An arginine at the start of a helix is the most distinctive residue of this site on a response regulator from a Cyclobacteriaceae bacterium. Its long side chain ends in a positive charge, and it lies beside a neighbouring helix that displays leucine, isoleucine and glutamine. The binder is an 80-residue minibinder that addresses this surface mainly with its first two helices.

Target sequence: MSKVLLVDDEEDICILLSQILAKEGFETTYVLNLEDARERLSTERYDSAFIDLNLPDGIGSQLIPLIKEKDSDTKVIVISAFDSGLAKASKEGADYLIKKPFSRSIVLSALNDLDLR

Starting binder sequence: MSFFEFDFKDPEERQNRYFEILRKSFMEDLFEKRREGKLSEEEGEKALDQFLDWMDSGDLEEFRRWLKKNGLFRVYRLLQ

Computed backbone of the complex, before any changes:
């Protein structure tokens, strides 16, 4: 079962993403801040990660090098409400960009484009 | 619309704010009913699917009917 890490300080977004991904057969884990994400990544490998950039304790794109160091094949999907944040995340190694608000079909398209389903 | 108190210049930005407010109101109603034992875990998952289906379809009338039928009146009132 493919493992997905979700990082977003808005728990309702994590729950909605978990609902979408669980129906696609993914095992999801979510954390609400950068520190907790770092802790999860220190002990576990994921097949993909959905990361919000605006976290209470820092910029989520800081996780990209840590994720890629753990496994360079892990796909990083960055989600943001801001076009400028998405452009920066692309330059920092994000594999896919989603602008908020997202829908089920937008998330499924990302999975298809990344060959994760 | 009272929950759109900001004056947005960009129609896309206005629409994004609208969905954010609806999402938060929907999830608050859902969490409250789950906490009170008025919705089972399965019923909660079905509610999440209905919200997600609405976000894809844009079928406001179907979503409004579903919200009313299932007692999610806080978010239902926002859609009027």
């Amino acid at each position: 079962m493919s493992k997905v890490l979700l990082v977003d300080d808005e728990e309702d977004i994590c729950i909605l993403l978990s609902q979408i991904l669980a129906k696609e057969g993914f095992e999801t884990t979510y954390v609400l801040n950068l520190e907790d994400a770092r802790e999860r990544l220190s002990t576990e490998r994921y097949d993909s990660a959905f990361i919000d950039l605006n976290l209470p304790d820092g910029i989520g794109s800081q996780l990209i090098p840590l994720i890629k160091e753990k496994d360079s094949d892990t796909k990083v999907i960055v989600i943001s409400a801001f076009d400028s944040g998405l452009a920066k995340a692309s330059k920092e190694g994000a594999d896919y960009l989603i602008k908020k608000p997202f829908s089920r079909s937008i998330v499924l398209s990302a999975l298809n484009d990344l060959d994760l389903r | 619309m009272s929950f759109f108190e900001f004056d947005f210049k960009d129609p896309e930005e206005r629409q994004n704010r609208y969905f954010e407010i609806l999402r938060k109101s929907f999830m608050e109603d859902l969490f409250e009913k789950r906490r009170e034992g008025k919705l089972s875990e399965e019923e909660g998952e079905k509610a999440l699917d209905q919200f997600l289906d609405w976000m894809d379809s844009g079928d406001l009338e179907e979503f409004r009917r579903w919200l009313k039928k299932n007692g999610l009146f806080r978010v239902y009132r926002l859609l009027q």

Every structure and binding outcome described here comes from computational prediction, and none is a measurement. Each step mutates the incumbent, meaning the best design so far, and is judged against it.

## Step 1: Position 52

The mutation is L to Y at position 52, in the binder's second helix. The leucine rests against target L16, Q19, I20 and R104. The change is predicted to be very harmful, and the starting design stays. The variant cannot be placed reliably on the target, so its contacts are unknown. A plausible inference is that this spot suits a compact aliphatic group, and that a broad ring with a hydroxyl fits poorly.

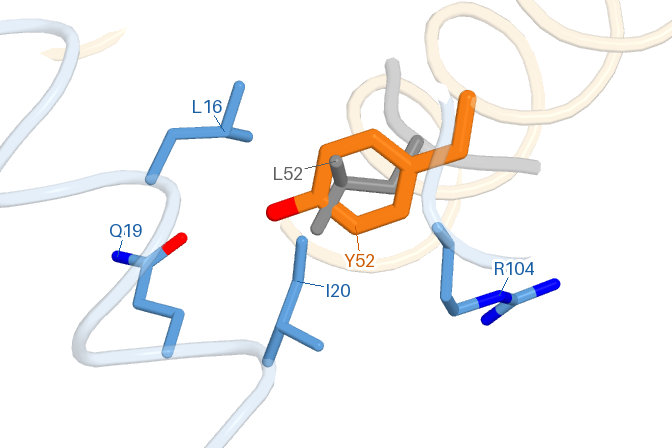
L to Y at binder position 52 near target L16, Q19, I20 and R104, with the old side chain gray, the new one orange and target residues blue. These views use one predicted model apiece and draw its polar contacts as dashes; the text follows the consensus of the predictions, so the two can differ.

## Step 2: Positions 24 and 53

This step combines K to I at position 24 with D to K at position 53. Binder K24, in the first helix, forms a salt bridge with target E10, and D53, in the second, forms one with target R104. The pair is predicted to be strongly harmful and is dropped. I24 only grazes target D12, and K53 hardly reaches R104. Losing the charge pairs and setting a lysine near an arginine probably explains the decline, though the share of each mutation is unknown.

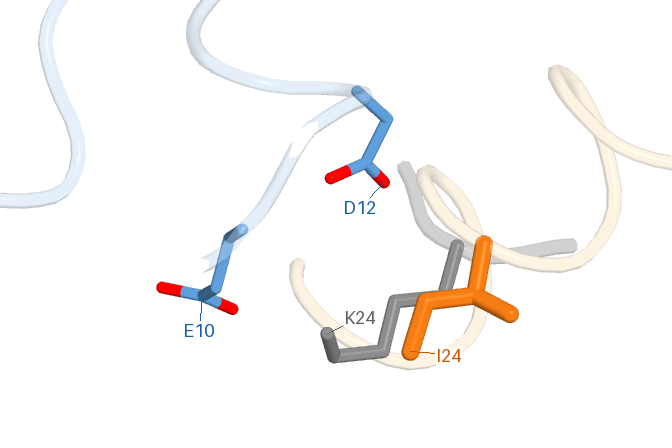
K to I at binder position 24, with target E10 and D12.

## Step 3: Positions 49 and 52

The mutations are D to L at position 49 and L to Q at position 52. Binder D49 hydrogen bonds to target Q19 and pairs with the charges of K23 and R104, while L52 fills the largely nonpolar spot beside it. Together they are predicted to be very harmful, and neither is kept. No dependable binding arrangement emerges. Either could be responsible, since one removes an acid from between positive charges and the other brings an amide to a greasy surface.

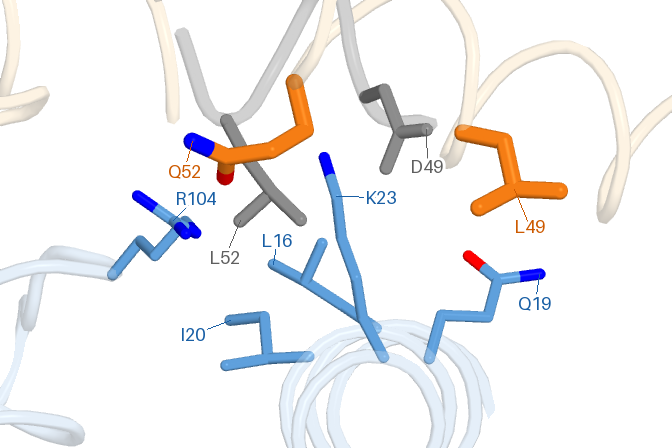
D to L at binder position 49 and L to Q at position 52, with target L16, Q19, I20, K23 and R104.

## Step 4: Positions 53 and 55

Here D to Y at position 53 accompanies M to P at position 55. D53 is paired with target R104, and M55 lightly brushes target P101, F102 and S103. The combination is predicted to be severely harmful, so the incumbent stands. The complex is too uncertain to inspect. Tyrosine cannot form the salt bridge, and proline, lacking a backbone NH, may distort the second helix.

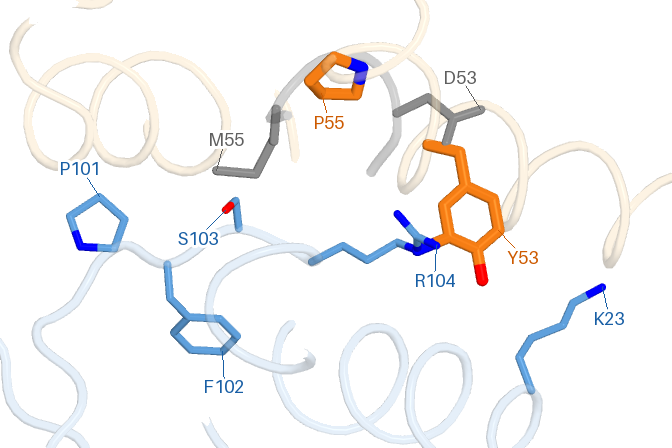
D to Y at binder position 53 and M to P at position 55, with target K23, P101, F102, S103 and R104.

## Step 5: Position 45

The mutation is E to S at position 45, in the second helix, where the glutamate makes a backbone hydrogen bond with target Q19. This is predicted to be helpful, and the variant becomes the incumbent. S45 retains that bond and adds a side-chain hydrogen bond to Q19. The short serine probably holds its hydroxyl at a convenient distance from the target's amide.

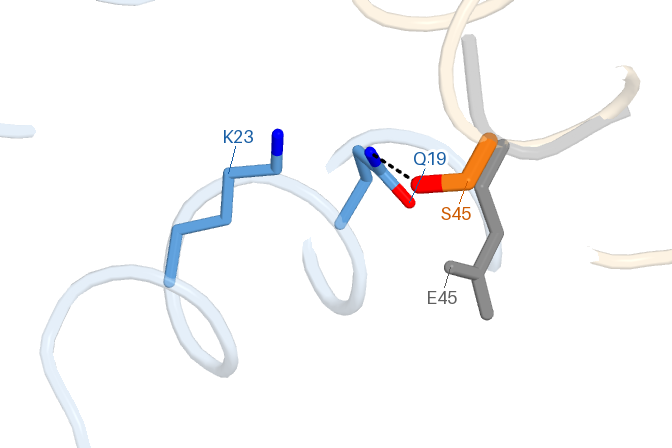
E to S at binder position 45, with target Q19 and K23.

## Step 6: Position 8

Next comes F to Y at position 8, a binder loop residue with no lasting hold on the target. It is predicted to be harmless but brings no gain, and it is not retained. The tyrosine also stays clear of the target, which presumably leaves its hydroxyl with little to contribute.

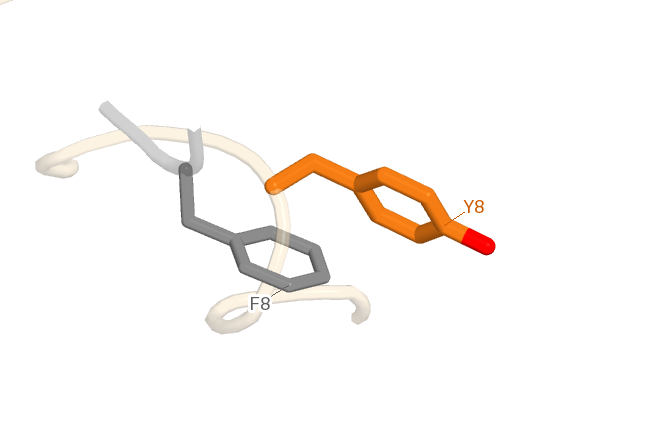
F to Y at binder position 8, with no target residue near enough to be drawn.

## Step 7: Positions 27 and 52

M to Y at position 27 is joined by L to S at position 52. Binder M27, in the first helix, lies against target D12 and I15, and L52 against L16, Q19, I20 and R104. The prediction is very harmful, and both are discarded. The variant has no trustworthy placement. Serine would leave much of the leucine's space empty, which could be enough, so the step says little about tyrosine at 27.

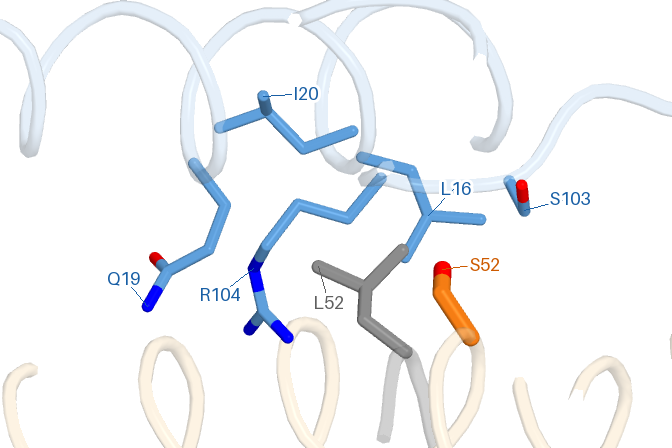
L to S at binder position 52, with the variant overlaid on the earlier design's pose beside target L16, Q19, I20, S103 and R104.

## Step 8: Position 49

The mutation is D to W at position 49, replacing the aspartate that bonds to target Q19, K23 and R104. It is predicted to be strongly harmful, and D49 remains. The tryptophan touches the same residues but makes neither the hydrogen bond nor the salt bridges. Binder S45 also loses its backbone bond to Q19, L48 its contact with I15, and L52 its contact with Q19. The large ring seems both to forfeit the charge match and to unsettle its neighbours.

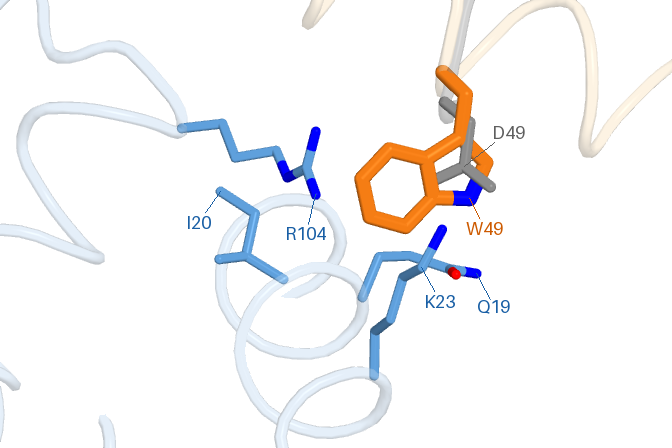
D to W at binder position 49, with target Q19, I20, K23 and R104.

## Step 9: Position 27

This step makes M to L at position 27, where the methionine meets target D12 and I15. The swap is predicted to be very harmful and is set aside. L27 touches D12 but loses I15. Elsewhere, binder N16 parts from target P101, while binder K24 gains a salt bridge with D12. Leucine is shorter and branched, and may lack the reach needed here, although these modest shifts only partly explain so large a fall.

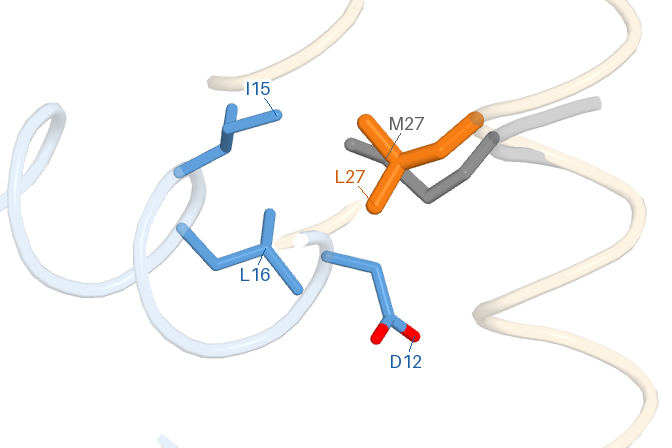
M to L at binder position 27, with target D12, I15 and L16.

## Step 10: Positions 27 and 54

The mutations are M to F at position 27 and W to F at position 54. M27 contacts target D12 and I15, whereas W54, in the second helix, does not regularly meet the target. The pair is predicted to be helpful, and both enter the incumbent. F27 covers target L16 as well as D12 and I15, and F54 stays out of the interface. Binder K24 gains a salt bridge with D12, but it also did so in step 9. The ring's wider nonpolar coverage is an appealing explanation, though an effect of F54 on the binder's fold cannot be excluded.

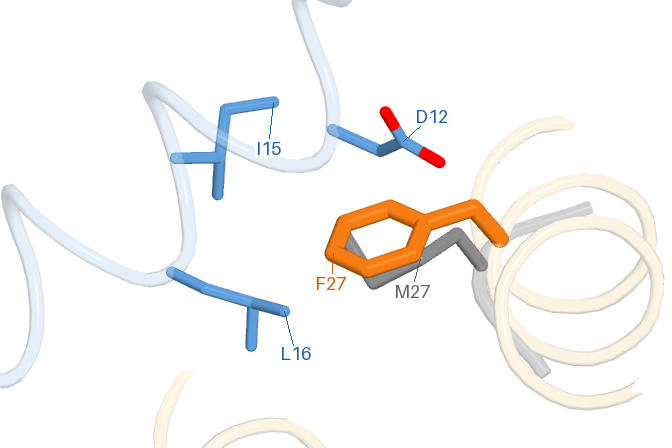
M to F at binder position 27, with target D12, I15 and L16.

## Step 11: Positions 31 and 52

F to Q at position 31 comes with L to I at position 52. Binder F31, in the first helix, leans on target I15, and L52 at this stage meets L16, Q19 and I20. Together they are predicted to be harmless, with no advantage, so the incumbent is unchanged. Q31 lets go of the target. I52 keeps the leucine's contacts and touches R104, and binder E12 settles against target K99. Isoleucine probably serves because it matches leucine in size and greasiness. F31 may be dispensable, unless the two effects offset each other.

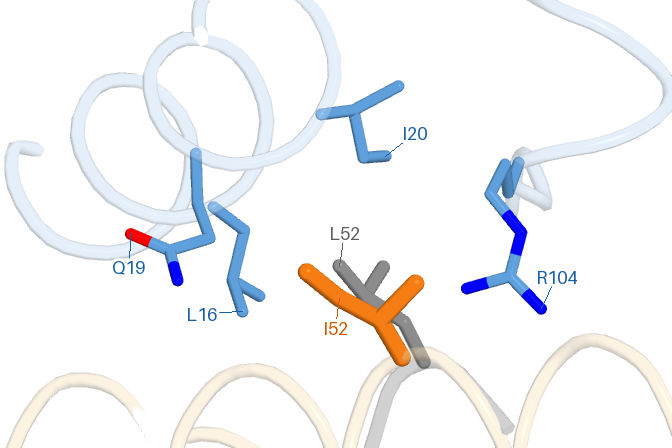
L to I at binder position 52, with target L16, Q19, I20 and R104.

## Step 12: Position 56

The mutation is D to Y at position 56, in the second helix. The aspartate hydrogen bonds to target S103 and S105, including the S105 backbone, and forms a salt bridge with R104. Replacing it is predicted to be very harmful, and D56 stays. Y56 merely rests on S105, while binder F19 loses target P101 and binder M55 loses S103. A small carboxylate suits the start of a target helix, where backbone NH groups are exposed, and tyrosine apparently cannot fill that role.

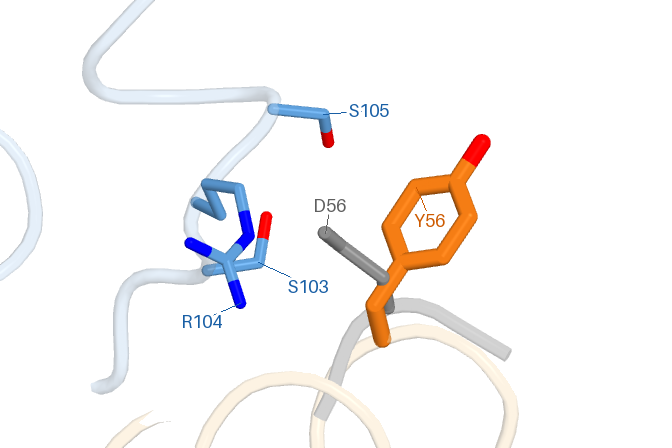
D to Y at binder position 56, with target S103, R104 and S105.

## Step 13: Positions 48 and 67

This step pairs L to I at position 48 with L to A at position 67. L48, in the second helix, touches target I15 and Q19, while L67, in the third, has no regular target partner. The result is predicted to be helpful, and both mutations are carried forward. I48 keeps only Q19, A67 remains apart from the target, and binder L52 loses its contact with Q19. The contacts do not explain the gain, and neither mutation can be credited alone.

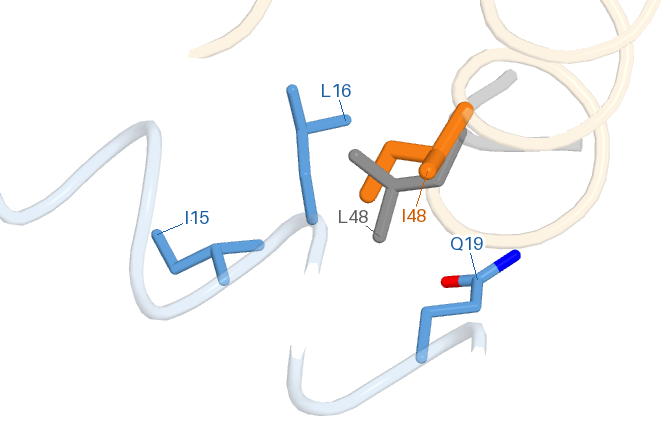
L to I at binder position 48, with target I15, L16 and Q19.

## Step 14: Positions 24 and 52

The mutations are K to E at position 24 and L to R at position 52. K24 pairs with target E10, and L52 sits against L16, I20 and R104. They are predicted to be severely harmful and are dropped. No credible complex results. Each puts like charges together, glutamate near E10 and arginine near R104, so either or both may be at fault.

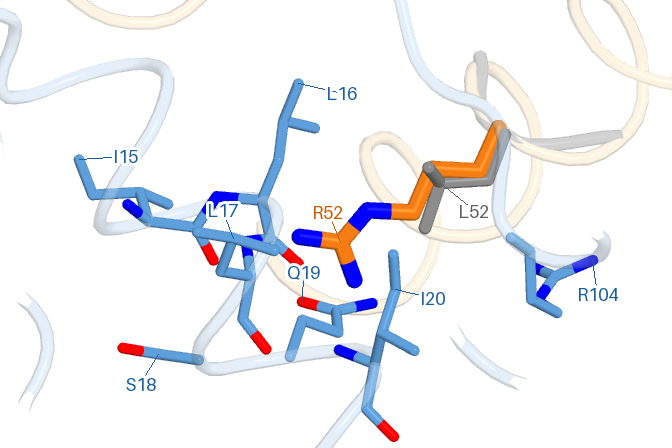
L to R at binder position 52, with the variant overlaid on the earlier design's pose beside target I15 through I20 and R104.

## Step 15: Position 22

The mutation is L to V at position 22, a first-helix residue that does not engage the target. It is predicted to be harmless, and without a gain the incumbent holds. V22 makes no lasting contact either, and the binder seems to accommodate the smaller side chain.

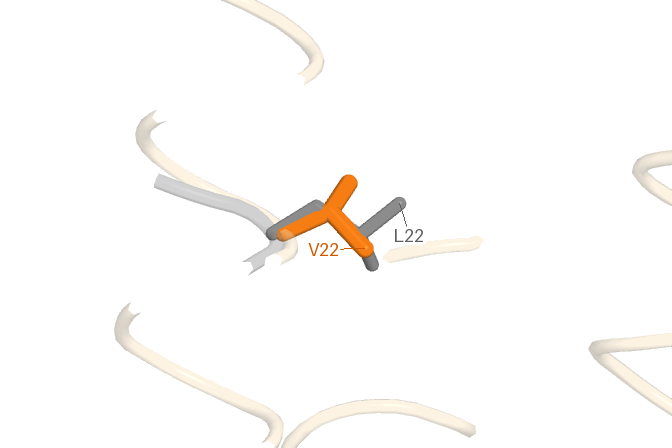
L to V at binder position 22, with no target residue near enough to be drawn.

## Step 16: Position 52

The mutation is L to K at position 52, where the leucine contacts target L16, I20 and R104. It is predicted to be very harmful, and L52 is retained. The variant's position on the target is unresolved. Lysine would bring a positive charge onto nonpolar surface next to R104, which fits the inference that this spot needs a medium-sized aliphatic residue.

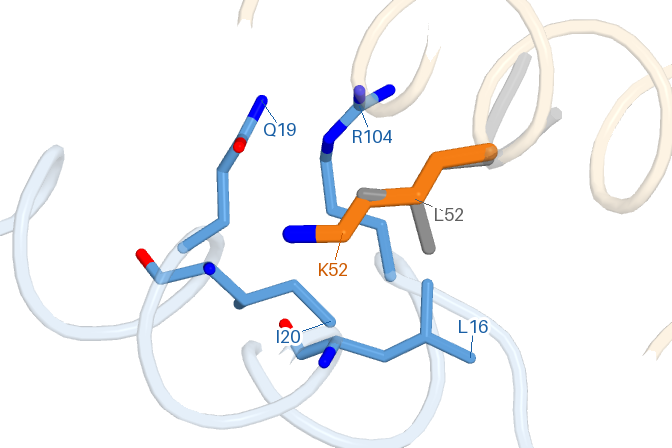
L to K at binder position 52, with the variant overlaid on the earlier design's pose beside target L16, Q19, I20 and R104.

## What the target asks of a binder

The best design is the incumbent from step 13, which differs from the start by F27, S45, I48, F54 and A67. It is predicted to bind far better than the starting design, with a confidently modelled interface.

Final binder sequence: MSFFEFDFKDPEERQNRYFEILRKSFFEDLFEKRREGKLSEEEGSKAIDQFLDFMDSGDLEEFRRWAKKNGLFRVYRLLQ

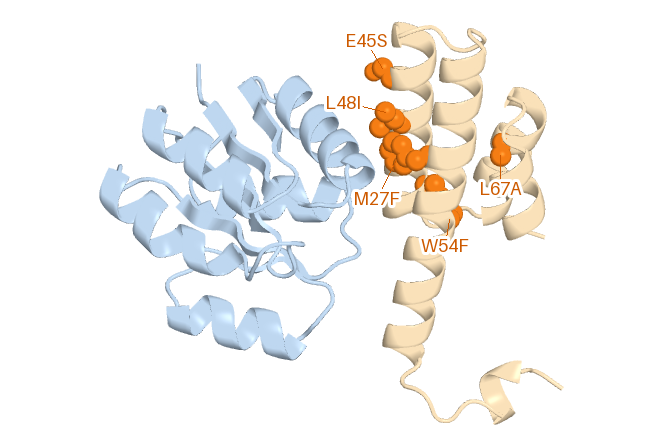
The whole final complex, with the target pale blue, the binder pale orange and the side chains that differ from the start as orange spheres.

The predictions favor a nonpolar centre over target I15, L16 and I20. Binder position 52 does best with leucine, or with isoleucine in the one pairing tried. Position 27 favors phenylalanine, with the caveat that it arrived alongside F54. Binder F51 also covers L16, but is never varied.

Around that centre, the predictions favor small polar groups and matched charges: serine at 45 for target Q19, aspartate at 49 for Q19, K23 and R104, and aspartate at 56 for S103, R104 and S105. Binder D53 facing R104 and K24 facing E10 look worth keeping, although they change only in combinations. Binder R23 pairs with target E10 and D12, and binder E12 with target K99, both untested.

The predictions disfavor tyrosine, polar or charged residues at 52, leucine at 27, and bulky rings in place of the aspartates at 49 and 56. On weaker evidence, they also argue against proline within the second helix and like charges facing each other across the interface.